# Fitting a nanobody to a Clostridium CheW-like domain

How does a binder cover a surface where oily side chains lie beside charged ones? Burying the first kind is generally favorable, while burying the second costs energy unless new partners replace the lost water. This is the problem posed by a site on a CheW-like domain-containing protein from an unclassified Clostridium. All structures and outcomes here are computed predictions, and none comes from an experiment.

Target sequence, possibly one domain of the protein: MNREKEGCRMEIETARELLCFSSDGAYYAVDFLDIVEICIHIRLQFVPRQPEHFCGVFYYKGMIVPVVRLGGRREEMPDGNATVLVVKGKPDLFGILLPGSPWMESVEEKHLAKDHSGAVIPERWAAKGIYWKHDRMICLLDIDRSKEMLSADVRI

Starting nanobody: QVQLVESGGGLVQAGGSLRLSCAASGFTGTINVMGWYRQAPGKEREFVAAISSSIGFTYYADSVKGRFTISRDNAKNTVYLQMNSLKPEDTAVYYCAVRARDRGSRGLRYKYWGQGTQVTVSS

This is the structural model for those sequences.
Amino acid sequence: MNREKEGCRMEIETARELLCFSSDGAYYAVDFLDIVEICIHIRLQFVPRQPEHFCGVFYYKGMIVPVVRLGGRREEMPDGNATVLVVKGKPDLFGILLPGSPWMESVEEKHLAKDHSGAVIPERWAAKGIYWKHDRMICLLDIDRSKEMLSADVRI
Amino acid sequence: QVQLVESGGGLVQAGGSLRLSCAASGFTGTINVMGWYRQAPGKEREFVAAISSSIGFTYYADSVKGRFTISRDNAKNTVYLQMNSLKPEDTAVYYCAVRARDRGSRGLRYKYWGQGTQVTVSS
């Protein structure tokens, strides 16, 4: 289906490329523009006395990057073979542990439902809204707000 | 006007290579994402690869990872798709896609599509 016939006419309609993934039976997404890198085969360095959602740290281009999971289950931690989604933040980067293979979706901004009261949003995470795609409810994470909420618990 | 001009498609034998190009012009603001999608007959359009303009982050569909390489030339607002080790399953119309902000859009970003270029991989 051709979605854009006239080309340069600027409307309030927008589109997003979303990197989607599943976690604990729910679906989540991060805007492609919030992504710095997907790092594979990462060995996380454990840091004791951290909140349940904290997975550890790793070196990334001369920086120490904290890594978090969406759920609170520690037994899911990979030993030396983590895949980490590094996301853009200010002033520092952080990583999200990817539990499985992600995929890309292209969605229109007008289809973002801002009322996400029915979505499963993990503790200390914020959402921008939800999309329905192929009968799946996909929760678009708010990276900036989630970073603030997560950082309040991880003080090093 | 905004234009996306794809080129480089054609007929190639399995195992061969092609390089697609997409030149973007007429944008008054910032191009944020450039990428490729494809649509085979009777199938829905599917994602192939994307690259961010600011950081250069690349992402590939599993079906092409290791065989295709996306790259860009920001000075020319051009994105490339180097397709190696082509298989008959890669036969499709390949569409360039761009997500960009117009200068007056107040941060809104629109997605634009090219007209497509045919890639046919014969056995």

Residues are numbered sequentially along each chain, not by an antibody scheme. The target site includes hydrophobic Leu19, Phe32, Leu33, Ile38 and Met104 alongside acidic Glu11, Glu13, Glu17 and Asp31. Each mutant is made from, and compared with, the incumbent, meaning the best design so far.

## V33H

What happens when histidine replaces Val33 in CDR1?

Result: V33H is predicted to bind far worse. Valine rests against the target's Phe32 and Leu33, whereas the mutant cannot be placed reliably on the target. A larger, polar ring probably suits this oily spot poorly.

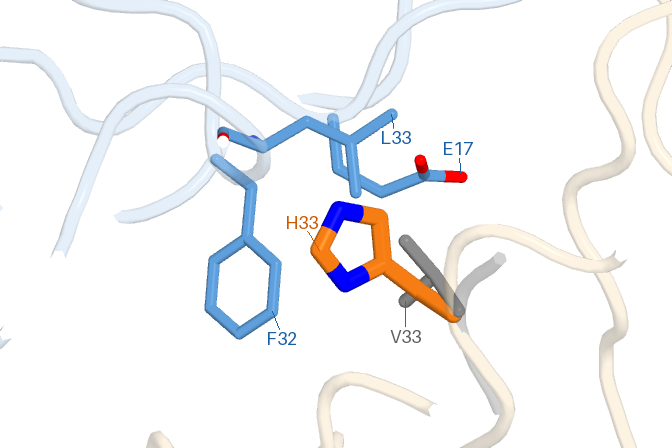
V33H laid onto the earlier design's pose, with the old side chain in gray, the new one in orange, and target Glu17, Phe32 and Leu33 in blue. Throughout, dashed lines are the polar contacts of just the one model drawn; the text goes by what most predictions agree on, which may be fewer bonds.

## V33M

How does methionine fare at the same position?

Result: V33M scores far below the incumbent. Methionine is hydrophobic, like the valine that meets target Phe32 and Leu33, yet no dependable complex emerges. Together with histidine, this suggests that compact shape matters here and that oiliness alone is insufficient. Val33 stays.

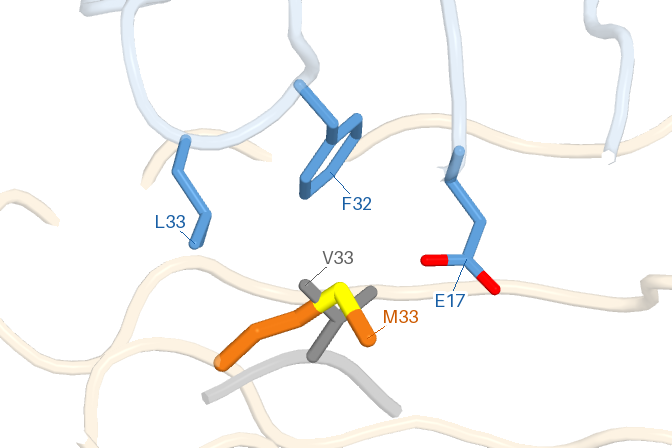
V33M with target Glu17, Phe32 and Leu33.

## I51R + S52D

What follows from placing arginine and aspartate side by side in CDR2?

Result: I51R + S52D comes out far behind in the prediction and is dropped. In the incumbent, Ile51 only grazes target Phe32, while Ser52 sits against it. The mutant's binding arrangement is uncertain. Burying a carboxylate beside that ring could be costly, but so could replacing isoleucine with arginine, and the effects cannot be separated.

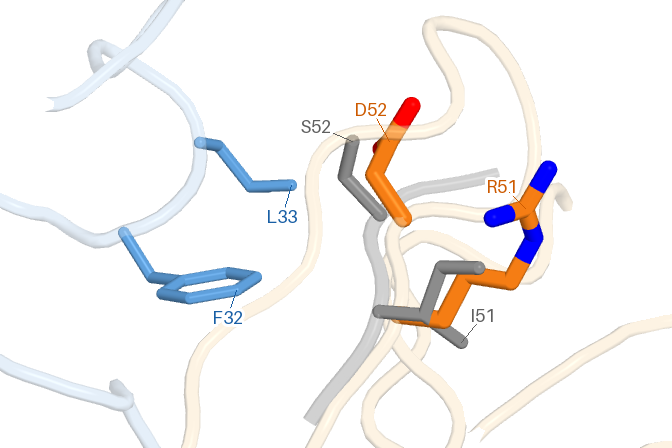
I51R + S52D laid onto the earlier design's pose, with target Phe32 and Leu33.

## R109D

What does reversing the charge at CDR3 position 109 do?

Result: R109D is predicted to bind far better and becomes the incumbent. Arginine only brushes target Glu13, Thr14, Ala15 and Leu33. With aspartate, the binder's backbone forms a hydrogen bond to the backbone of target Ala15. Because this bond uses no side-chain atoms, a plausible reading is that removing the long arginine lets the loop settle against the target's strand.

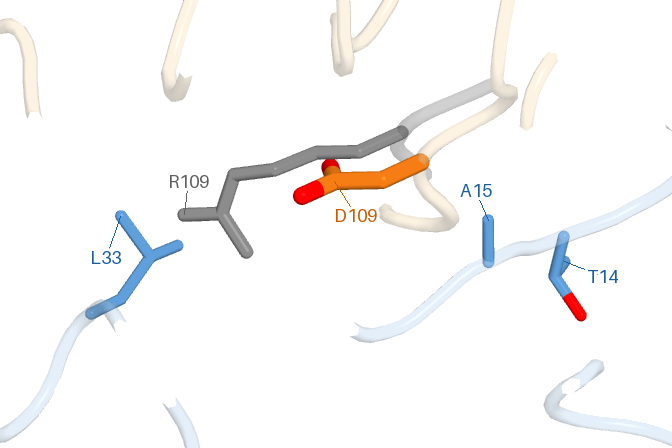
R109D with target Thr14, Ala15 and Leu33.

## Y59R

How does arginine compare with tyrosine at CDR2 position 59?

Result: Y59R greatly reduces predicted binding. Tyr59 nestles among target Leu19, Phe32, Ile38, Pro102 and Met104 and makes a hydrogen bond to the Pro102 backbone. The mutant yields no trustworthy placement. Arginine can donate hydrogen bonds too, but its charge is probably unwelcome in such nonpolar surroundings.

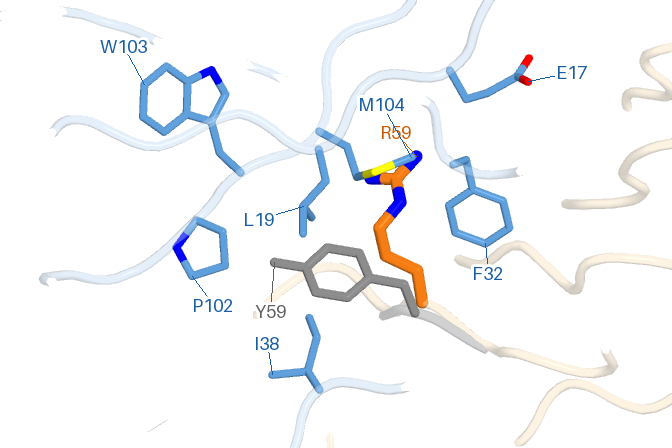
Y59R laid onto the earlier design's pose, with target Glu17, Leu19, Phe32, Ile38, Pro102, Trp103 and Met104.

## K111L

What happens when leucine takes the place of Lys111 in CDR3?

Result: K111L leaves predicted binding essentially unchanged, and the incumbent keeps lysine. Lys111 touches target Ala15, forms a salt bridge with Glu17 and hydrogen-bonds to Ser106. Leucine retains the Ala15 contact and gives up the polar ones, but gains a main-chain hydrogen bond with target Glu13. The gain may offset the losses.

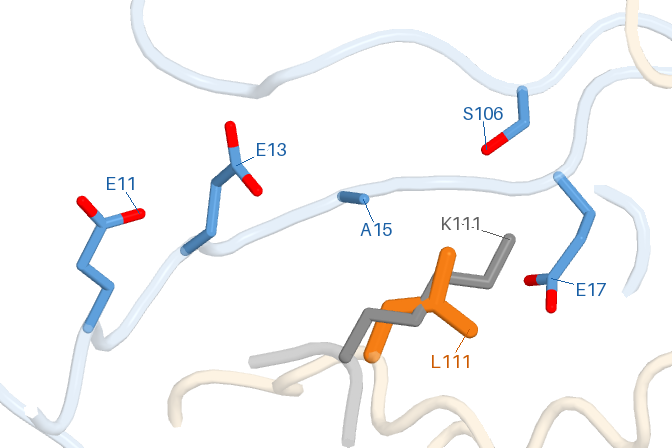
K111L with target Glu11, Glu13, Ala15, Glu17 and Ser106.

## Y110H

Does it matter whether CDR3 position 110 holds tyrosine or histidine?

Result: Y110H scores about level with the incumbent and is not adopted. Either ring lies along target Ile12, Glu13 and Thr14. This stretch of strand appears to accept a flat side chain without needing tyrosine's full size or its hydroxyl.

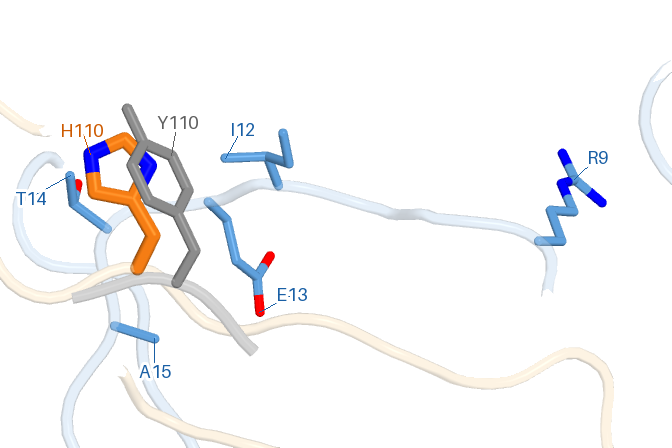
Y110H with target Arg9, Ile12, Glu13, Thr14 and Ala15.

## Y59V

What does valine do in place of the binder's Tyr59?

Result: Y59V is predicted to bind far worse. Tyrosine spans the target's hydrophobic cluster around Phe32 and Met104, but with valine no clear binding mode appears. Though nonpolar, valine is probably too short to fill that space, and it has no hydroxyl to offer the backbone of target Pro102. Tyr59 remains.

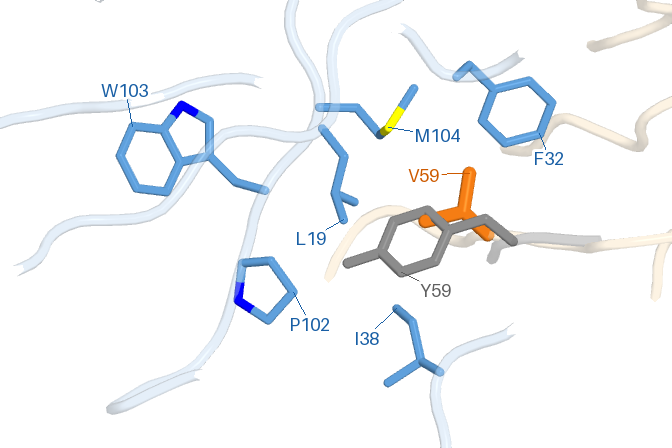
Y59V with target Leu19, Phe32, Ile38, Pro102, Trp103 and Met104.

## A50E + K111V

How does glutamate at CDR2 position 50 combine with valine at CDR3 position 111?

Result: A50E + K111V falls far behind in the prediction, and neither change is kept. The incumbent's Ala50 abuts target Phe32, and its Lys111 reaches target Ala15, Glu17 and Ser106. The mutant's complex is too uncertain to read. Since leucine is tolerated at 111, suspicion falls on a bulky charge beside Phe32, but valine differs from leucine and neither change is tested alone.

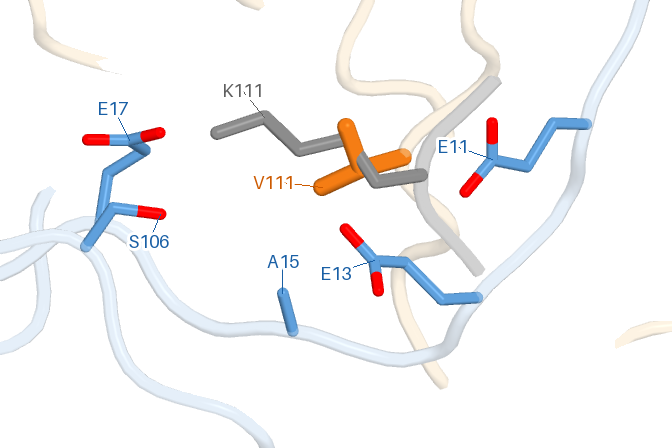
The K111V change with target Glu11, Glu13, Ala15, Glu17 and Ser106.

## Y112N

What is the effect of asparagine in place of Tyr112, at the end of CDR3?

Result: Y112N reduces predicted binding and is set aside. Tyr112 touches target Met10 in the starting design but has no consistent partner in the incumbent. Asparagine skims target Glu11 and Glu13, and the binder's Trp113 gains a hydrogen bond to Glu13. These contacts do not explain the decline.

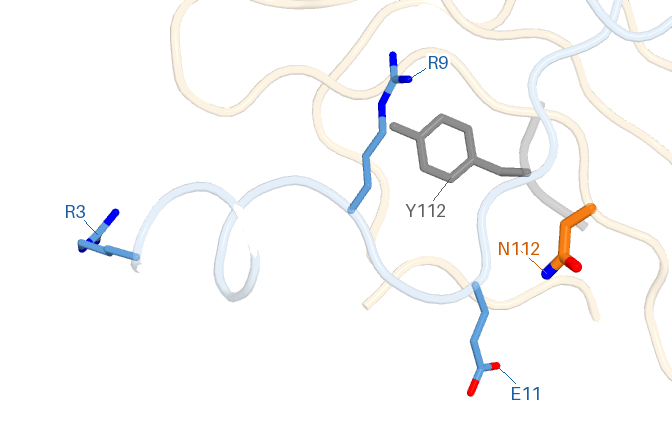
Y112N with target Arg3, Arg9 and Glu11.

## S53T

What comes of adding a methyl group to Ser53 in CDR2?

Result: S53T comes out ahead in the prediction and joins R109D in the incumbent. Neither serine nor threonine makes lasting contact with the target, so the interface offers no direct explanation. Threonine's branched side chain might steady the loop, though that is conjecture.

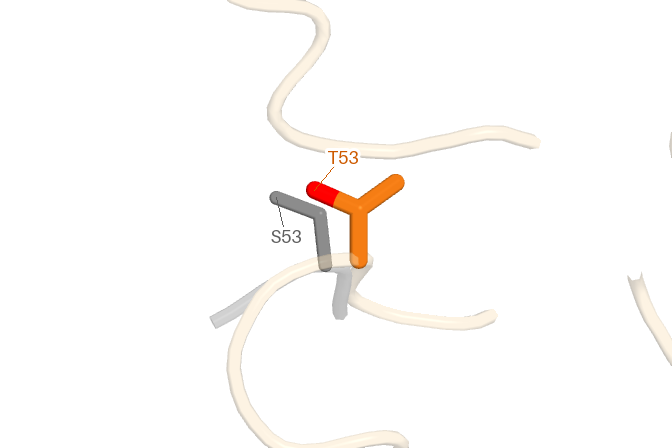
S53T, with no target residue near enough to be drawn.

## N32W

How does tryptophan perform in place of Asn32 in CDR1?

Result: N32W scores below the incumbent, so asparagine stays. Both side chains lean on target Leu33, and the larger ring finds no new partner. Elsewhere, binder Gln115 gains contact with target Cys8, while binder Glu44 loses a hydrogen bond to target His134. The added bulk may shift how the whole nanobody sits.

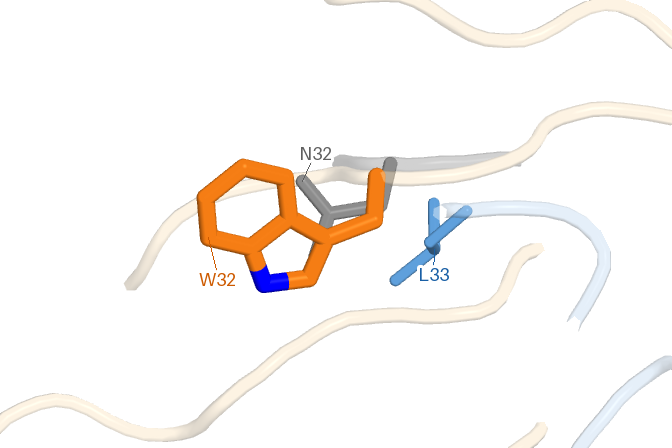
N32W with target Leu33.

## D109H + K111R

What happens when CDR3 takes histidine at 109 and arginine at 111?

Result: D109H + K111R improves predicted binding, and both changes enter the incumbent. In the design carrying S53T, Asp109 makes only glancing contacts, and His109 restores the backbone hydrogen bond with target Ala15. Arg111 keeps what lysine now has with the target's Glu13 backbone, Ala15 and Glu17. It adds a salt bridge to Glu13 and hydrogen bonds to the backbones of target Arg16 and Val107. Target Ser106 loses its bond to position 111 and gains one from the binder's framework Tyr37.

Arginine's broad charged tip can serve several acceptors at once, which may help, but neither change can be credited alone. The outcome does suggest that position 109 need not be negative.

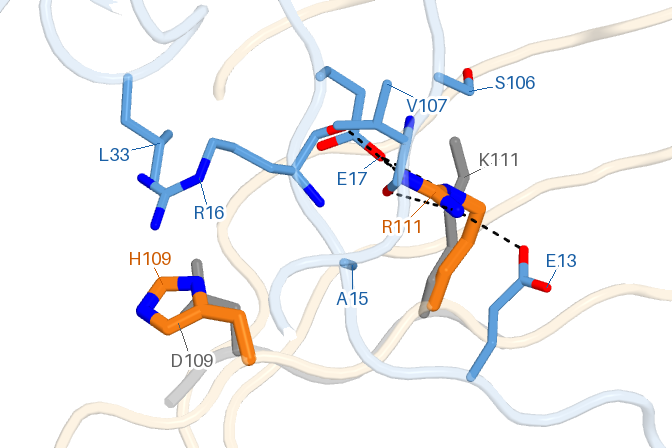
D109H + K111R with target Glu13, Ala15, Arg16, Glu17, Leu33, Ser106 and Val107.

## R99K

How does lysine compare with arginine at CDR3 position 99?

Result: R99K is predicted to bind far worse, and arginine is retained. Despite lying near the target's positive Arg16, Arg99 forms salt bridges with target Glu17 and Asp31 and fits against Ala15, Glu17 and Leu33. Lysine keeps the Glu17 bridge and hydrogen-bonds to the Ala15 backbone, but loses Asp31 and the close packing.

Other contacts shift too. Binder Arg111 moves its backbone bond from target Glu13 to Glu11, binder Tyr37 lets go of target Ser106, and binder Arg45 loses its salt bridge with target Glu11 and ends up near target Arg9. Arginine's forked shape, beyond its charge, seems to keep this region aligned.

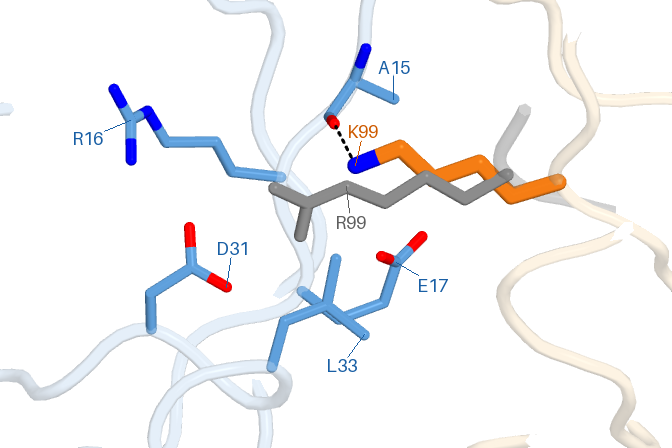
R99K with target Ala15, Arg16, Glu17, Asp31 and Leu33.

## S54D

What does a negative charge do at CDR2 position 54?

Result: S54D roughly ties with the incumbent in the prediction and is not carried forward. Serine has no regular partner, whereas aspartate forms a salt bridge with target Lys88. However, binder Ile55 loses contact with Lys88, binder Arg45 loses its bridge to target Glu11, and target Ser106 trades binder Tyr37 for Arg111. These shifts may cancel out, and exposed salt bridges often contribute little.

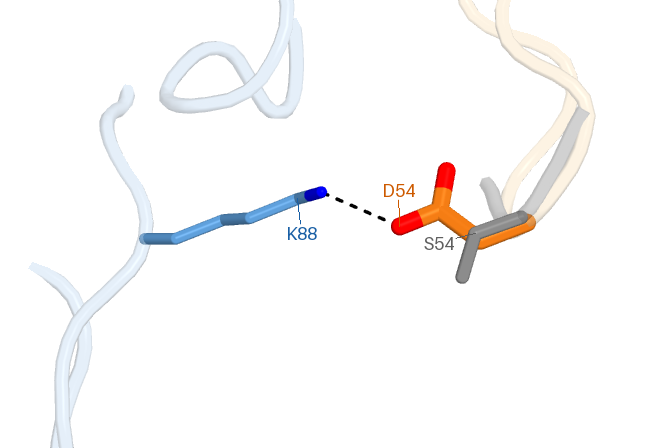
S54D with target Lys88.

## The final design: S53T + D109H + K111R

The best design is predicted to bind far better than the starting nanobody. Relative to the start it carries S53T + R109H + K111R, with position 109 passing through aspartate on the way.

Final sequence: QVQLVESGGGLVQAGGSLRLSCAASGFTGTINVMGWYRQAPGKEREFVAAISTSIGFTYYADSVKGRFTISRDNAKNTVYLQMNSLKPEDTAVYYCAVRARDRGSRGLHYRYWGQGTQVTVSS

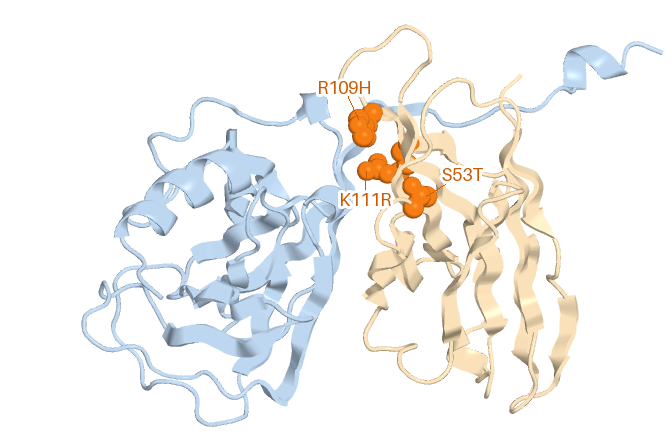
The whole final complex, with the target in pale blue, the binder in pale orange and the side chains that differ from the start as orange spheres.

## What this target wants

On the hydrophobic patch around target Phe32 and Leu33, the predictions favor a close fit, with compact valine at binder position 33 and tyrosine at 59 supplying both a ring and a hydrogen bond. The binder's small Ala50 and Ser52 also border Phe32. Its Phe47, Ile55 and Phe57 extend the modelled nonpolar contact, although no mutant tests them.

Along the acidic strand, the predictions favor Arg99 bridging target Glu17 and Asp31, with backbone pairing from binder positions 109, 111 and 113. Aspartate is preferred to arginine at 109, and His109 together with Arg111 does better still. Position 110 accepts tyrosine or histidine, while tyrosine at 112 and threonine at 53 are favored for less evident reasons.

The predictions argue against larger side chains at binder positions 32 and 33, arginine or valine at 59, and lysine at 99. They also caution against charges at 50 to 52, though that evidence comes only from paired changes.